Interviewer: What surface of the target, Gp323, does this nanobody cover?

Designer: A patch formed by helical stretches near either end of the chain and the loops beside them, mixing charged, polar and hydrophobic side chains. The structures and changes in binding described here all come from computation, not measurement.

Interviewer: The target sequence is: MKQIDECLDRFFSGMPPLKHKWQARWHKDYSHIMILFHYQHVVLVYDTNEKKIQYEWWEVPTDKRGLDAAKEYLKRNNL

The starting nanobody is: EVQLVESGGGVVQPGGSLRLSCVASRIAVGSTVMAWYRQTPGNQRDWLATIFISGRTLYADSVKGRFTVSRDNAKNTVYLQMNSLRPEDTALYYCRDVLNQYWGQGTLVTVSS

Numbering runs sequentially along each chain, without an antibody scheme. Every swap is in the binder, and each step is compared with the template, the best design so far.

The first step combines p.Thr50Gly, p.Phe52Asn and p.Arg56Trp in CDR2. What do the old residues touch?

Designer: Thr50 hydrogen-bonds to target Ser13, and Phe52 rests against target Phe12, Asn77 and Leu79. Arg56 forms a salt bridge with target Asp9 and a hydrogen bond with Asn77. The variant is a far poorer predicted binder, with no reliable placement on the target. A hydroxyl, a ring and a charge disappear together, so no one swap can be blamed.

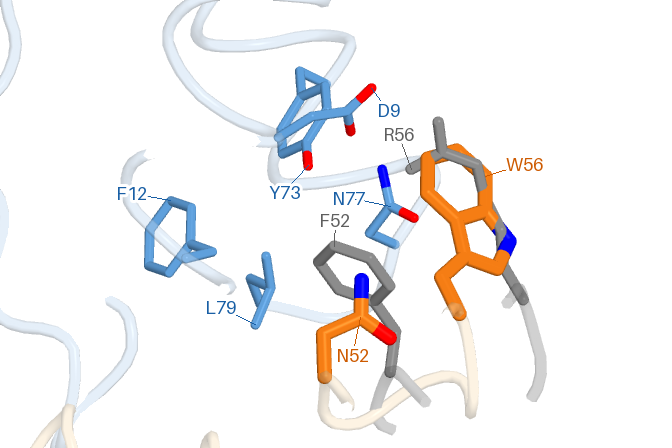
Swaps p.Phe52Asn and p.Arg56Trp near target Asp9, Phe12 and Asn77, with old side chains gray, new ones orange and target residues blue. Here and below, any dashes link polar atoms that lie close in one sampled model; a bond that most other predictions lack is treated as absent in the text.

Interviewer: What about p.Leu99Pro in CDR3, where the leucine lies against target Phe12 and Leu79?

Designer: It is predicted to weaken binding greatly, and no dependable complex emerges. Proline probably cannot reach across that hydrophobic pair, and it also constrains the loop's backbone.

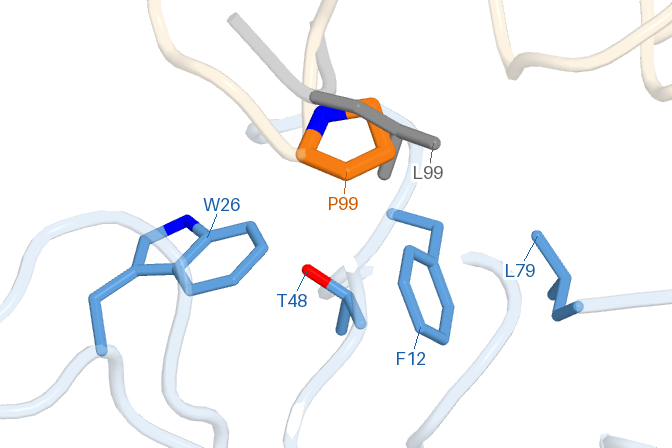
Swap p.Leu99Pro with target Phe12, Trp26 and Leu79.

Interviewer: Leu58, in CDR2, touches target Asp9. How does p.Leu58Tyr fare?

Designer: It underperforms badly in silico, leaving the nanobody's position uncertain. The contacts do not explain why, and the starting design remains the template.

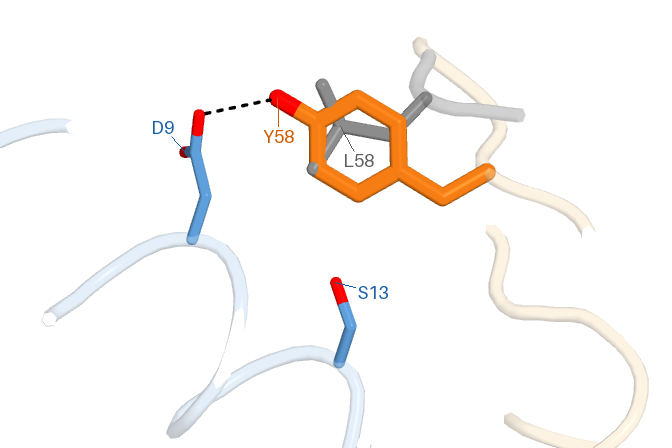
Swap p.Leu58Tyr with target Asp9 and Ser13.

Interviewer: And p.Gln101Asn? That CDR3 glutamine hydrogen-bonds to the backbone of target Ser31.

Designer: Predicted binding is about the same. The shorter asparagine makes no lasting contact with the target, which suggests the bond contributes little. Gln101 stays.

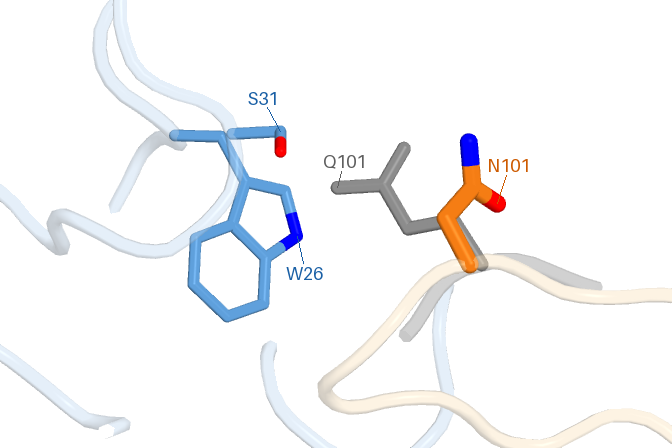
Swap p.Gln101Asn with target Trp26 and Ser31.

Interviewer: In CDR2, Ser54 sits against target Asn77. What happens with p.Ser54Lys?

Designer: The modelled interface improves, and this becomes the template. Lysine reaches target Asn78, while binder Gln101 settles against target Ser31 and binder Phe52 leaves Asn77. No salt bridge appears, so the benefit may come from a small adjustment in fit more than from charge.

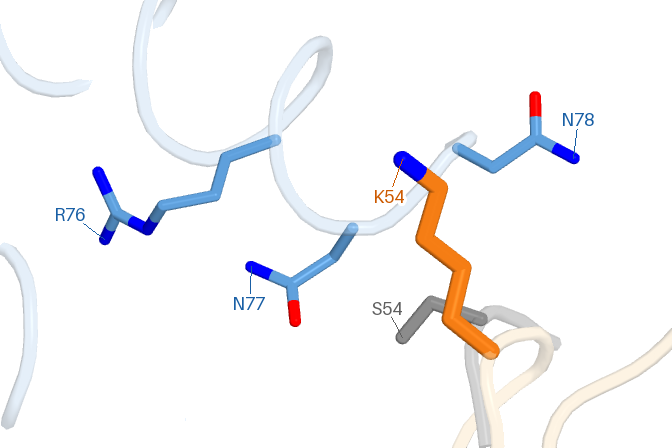
Swap p.Ser54Lys with target Arg76, Asn77 and Asn78.

Interviewer: Next is p.Leu58Arg, replacing the leucine beside target Asp9.

Designer: This design is predicted to bind more tightly and takes over as the template. Arginine forms salt bridges with target Glu6 and Asp9 and leans on Met15, although it also comes near the target's like-charged Arg10. Pairing with the acidic face of the helix plausibly helps, though it need not be the only way to fill this site.

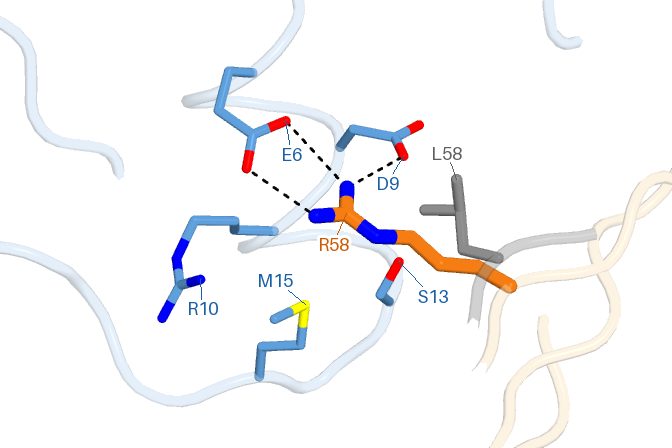
Swap p.Leu58Arg with target Glu6, Asp9, Arg10 and Met15.

Interviewer: In this template, Val98 of CDR3 touches target Gly14. What does p.Val98Ile do?

Designer: It leaves predicted binding essentially unchanged, so valine stays. Isoleucine rests on target Phe12 instead, apparently trading one modest contact for another.

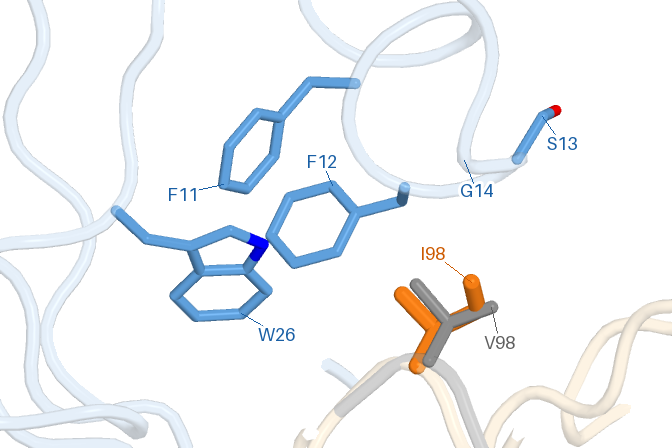
Swap p.Val98Ile with target Phe12, Ser13 and Gly14.

Interviewer: And p.Lys54Thr, with the lysine now lying against target Asn77 and Asn78?

Designer: The two perform alike in silico. Threonine touches both asparagines too, so neither lysine's length nor its charge seems necessary. The template keeps Lys54.

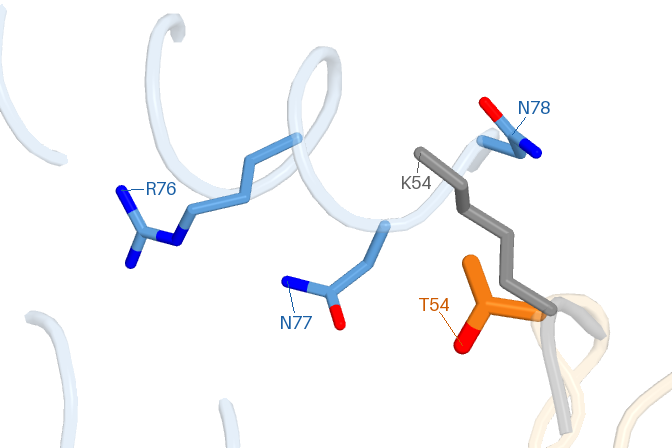
Swap p.Lys54Thr with target Arg76, Asn77 and Asn78.

Interviewer: What of p.Arg58Phe? The arginine pairs with target Glu6 and Asp9, touches Met15 and sits near Arg10.

Designer: The modelled interface holds level, and Arg58 is retained. Phenylalanine lies against target Asp9 and Ser13. Binder Trp47 gains contact with target Gly14, while binder Tyr37 loses its hydrogen bond to that residue's backbone. Ring packing and relief from repulsion by Arg10 may offset the lost salt bridges. Tyrosine's result therefore cannot simply reflect ring size: its hydroxyl, or the earlier template, could be responsible.

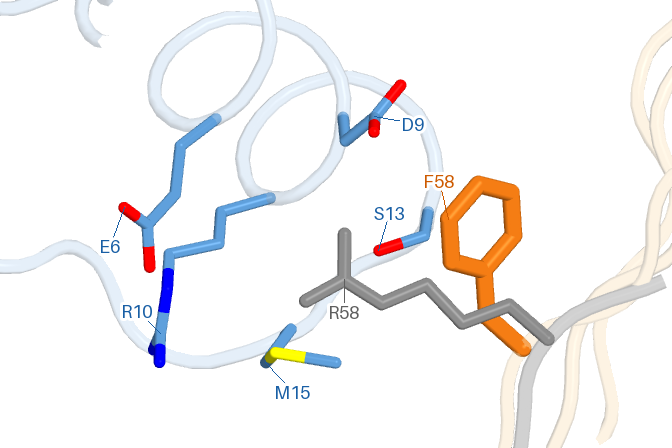
Swap p.Arg58Phe with target Glu6, Asp9, Arg10 and Ser13.

Interviewer: Now p.Val33Asn, p.Lys54Thr and p.Val98Asn come together. Where do those residues start?

Designer: Val33, in CDR1, only grazes target Phe12 and Leu79. Lys54 touches target Asn77 and Asn78, and Val98 touches Gly14. The combination is a better predicted binder, and all three swaps enter the template.

Asn33 hydrogen-bonds to the backbone of target Phe12, Asn98 bonds to that of Ser13, and Thr54 keeps the Asn77 contact. Binder Phe52 shifts from target Phe12 to Asp9, and at target Gly14 a contact from binder Trp47 replaces the bond from binder Tyr37. The new amides may satisfy backbone groups exposed where the helix ends. Threonine alone was neutral, which points toward the asparagines, but neither is isolated here.

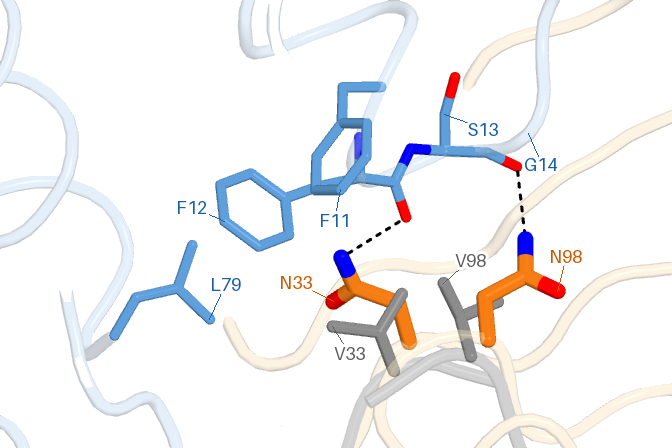
Swaps p.Val98Asn and p.Val33Asn with target Phe12, Ser13, Gly14 and Leu79.

Interviewer: With Asn33 bonded to the backbone of target Phe12, how does p.Asn33Asp compare?

Designer: The modelled interface deteriorates sharply, and no convincing arrangement remains. Aspartate has nearly the same shape but cannot donate a hydrogen bond. A likely problem is its negative charge facing backbone carbonyl oxygens.

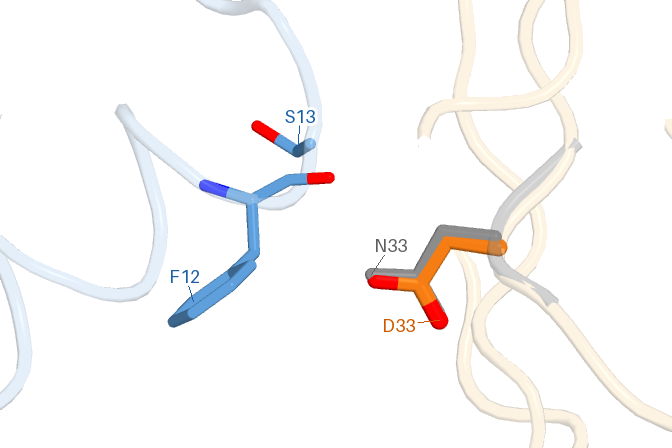
Swap p.Asn33Asp, overlaid on the template's pose, with target Phe12 and Ser13.

Interviewer: Consider p.Ile53Val, p.Arg56Lys and p.Asn100Tyr as one step.

Designer: Ile53, in CDR2, touches target Asn78, and Arg56 holds target Asp9 and Asn77. Asn100, in CDR3, just brushes target Asn49. The variant is predicted to bind much more weakly. Lysine keeps the Asp9 salt bridge but lacks the Asn77 bond, valine has no persistent partner, and tyrosine still only skims Asn49. Binder Thr54 also leaves Asn77. Losing hold of the target's C-terminal end could be the cause, though the swaps cannot be separated.

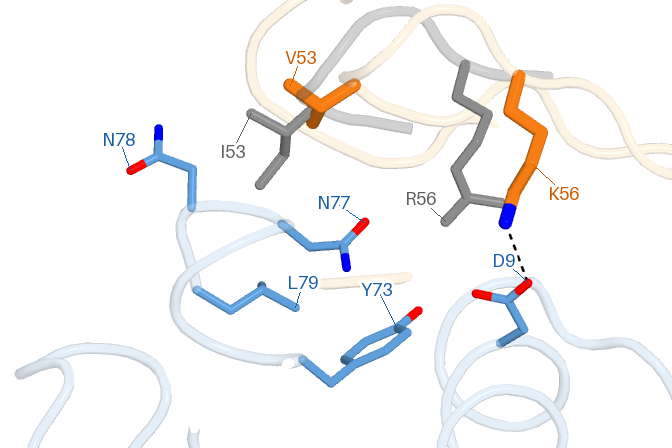
Swaps p.Arg56Lys and p.Ile53Val with target Asp9, Asn77 and Asn78.

Interviewer: How about p.Phe52Val, p.Ile53Val and p.Arg56Tyr? Phe52 now covers target Asp9 and Ser13, Ile53 meets Asn78, and Arg56 links Asp9 with Asn77.

Designer: Together they are predicted to weaken binding severely, and the complex is no longer well defined. Smaller hydrophobic side chains and a missing positive charge may each contribute. The template stands.

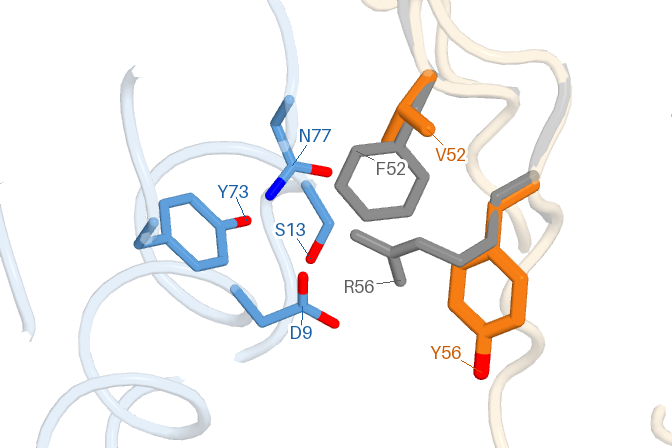
Swaps p.Arg56Tyr and p.Phe52Val, overlaid on the template's pose, with target Asp9, Ser13 and Asn77.

Interviewer: What does p.Asn33Phe do, in place of the amide bonded to the backbone of target Phe12?

Designer: It is a comparable predicted binder, so Asn33 stays. The ring nestles against target Phe12, Asn77 and Leu79, and binder Asn98 picks up a bond to the Phe12 backbone. Target Asn77 gains contact with binder Ile53 but loses its bond to binder Arg56. Packing seems able to substitute for hydrogen bonding here, whereas aspartate offers neither a donor nor a hydrophobic surface.

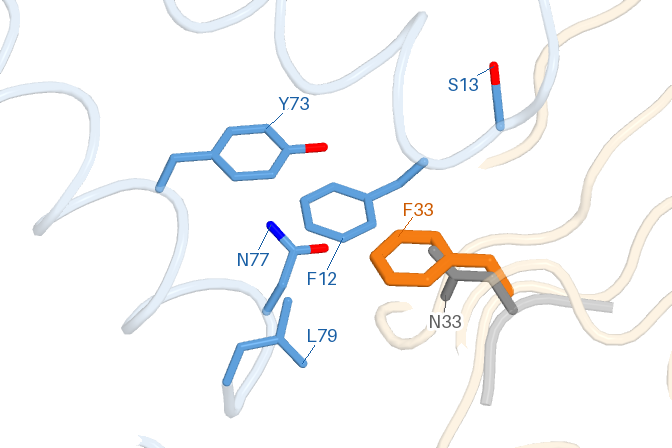
Swap p.Asn33Phe with target Phe12, Asn77 and Leu79.

Interviewer: Take p.Phe52Leu, p.Arg56Lys and p.Asn100Ile. Phe52 lies on target Asp9 and Ser13, Arg56 bonds to Asp9 and Asn77, and Asn100 hardly reaches target Asn49.

Designer: This variant falls far behind in silico, with no trustworthy binding geometry. The swaps look conservative at 52 and 56, but both remove a flat group that may matter for fit. Their separate effects are unknown.

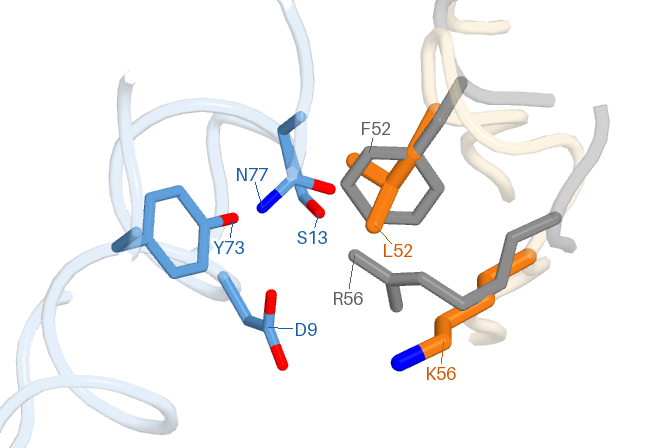
Swaps p.Phe52Leu and p.Arg56Lys with target Asp9, Ser13 and Asn77.

Interviewer: And p.Arg56Asn alone, replacing that link between target Asp9 and Asn77?

Designer: It yields a much poorer predicted binder. Asparagine finds no stable contact. Binder Phe52 slips from target Asp9 to Phe12, and binder Arg58 moves away from target Glu6 and Arg10, losing a salt bridge. This swap isolates Arg56, and suggests that its reach and charge tie the two target helices to CDR2 and help position its neighbors.

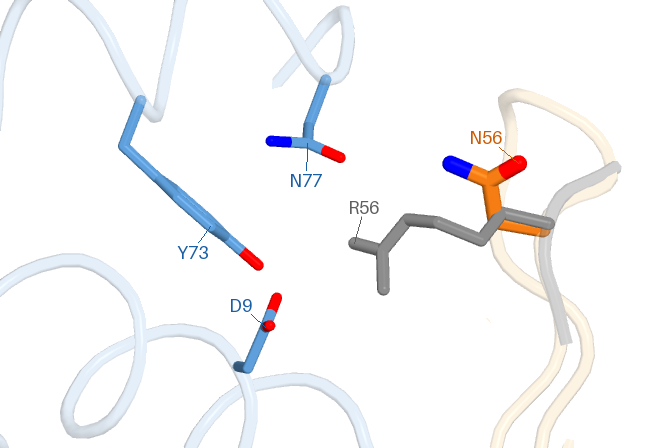
Swap p.Arg56Asn with target Asp9, Tyr73 and Asn77.

Interviewer: Asn98 hydrogen-bonds to the backbone of target Ser13. What follows from p.Asn98Asp?

Designer: Predicted binding weakens drastically, and the nanobody has no assured placement. Valine and isoleucine were tolerated here in an earlier template, so the missing donor is probably not the whole story. As at position 33, a negative charge near backbone carbonyls is the likelier trouble.

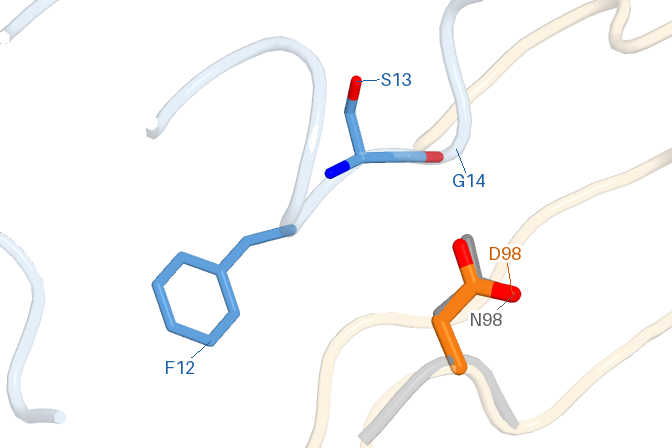
Swap p.Asn98Asp, overlaid on the template's pose, with target Phe12, Ser13 and Gly14.

Interviewer: What about p.Thr50Ile? The threonine touches target Ser13 and hydrogen-bonds to its backbone.

Designer: The variant is predicted to bind more weakly, so Thr50 stays. Isoleucine preserves the Ser13 contact but has no hydroxyl for the bond, and binder Phe52 loses touch with target Asp9. A small polar group seems to suit this spot better.

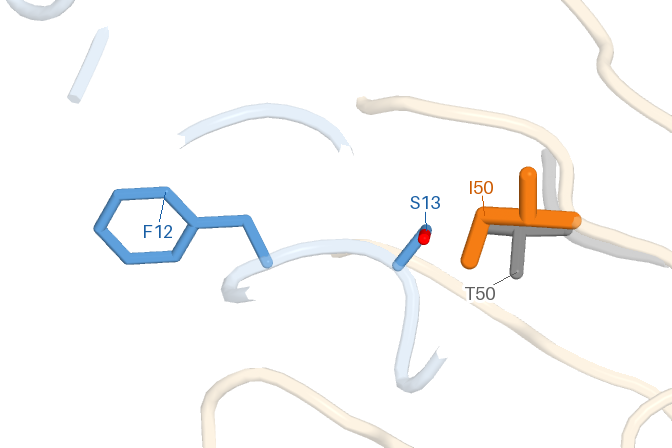
Swap p.Thr50Ile with target Phe12 and Ser13.

Interviewer: And p.Thr54Trp, where the threonine rests on target Asn77?

Designer: It underperforms by a wide margin in silico, and no credible complex forms. Serine, threonine and the long but flexible lysine all fit here, so rigid bulk may be what this site cannot accommodate.

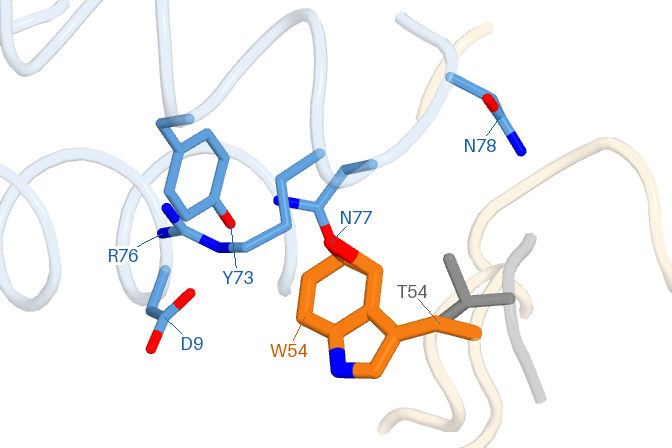
Swap p.Thr54Trp with target Tyr73, Arg76, Asn77 and Asn78.

Interviewer: Which design comes out best overall?

Designer: The template carrying p.Val33Asn, p.Ser54Thr, p.Leu58Arg and p.Val98Asn. It is a far better predicted binder than the start, and its interface is modelled with confidence.

Its sequence is: EVQLVESGGGVVQPGGSLRLSCVASRIAVGSTNMAWYRQTPGNQRDWLATIFITGRTRYADSVKGRFTVSRDNAKNTVYLQMNSLRPEDTALYYCRDNLNQYWGQGTLVTVSS

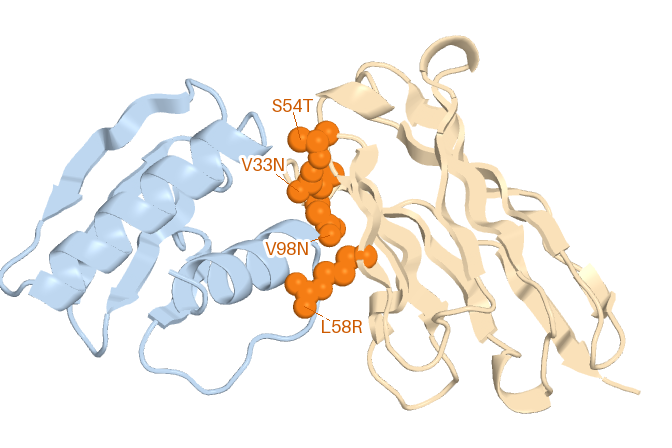
The whole final complex, with the target pale blue, the binder pale orange and side chains that differ from the start as orange spheres.

Interviewer: So what does this target want from a binder?

Designer: The predictions favor arginine at binder position 56, spanning target Asp9 and Asn77, and leucine at 99 against target Phe12 and Leu79. They also favor neutral hydrogen-bonding groups along the backbone of target Phe12 and Ser13, supplied by Asn33, Thr50 and Asn98. Framework Trp47 bonds to that backbone too and covers target Gly14 through Pro16. Binder Phe52 and Ile53 look worth keeping, though they only ever change alongside other residues.

There is latitude at 33 and 58, where phenylalanine matches asparagine and arginine respectively, at 54, which takes threonine or lysine, and at 101, where shortening glutamine makes little difference. The predictions argue against aspartate at 33 or 98, proline at 99, isoleucine at 50, tryptophan at 54, tyrosine at 58 at least in the starting design, and giving up Arg56.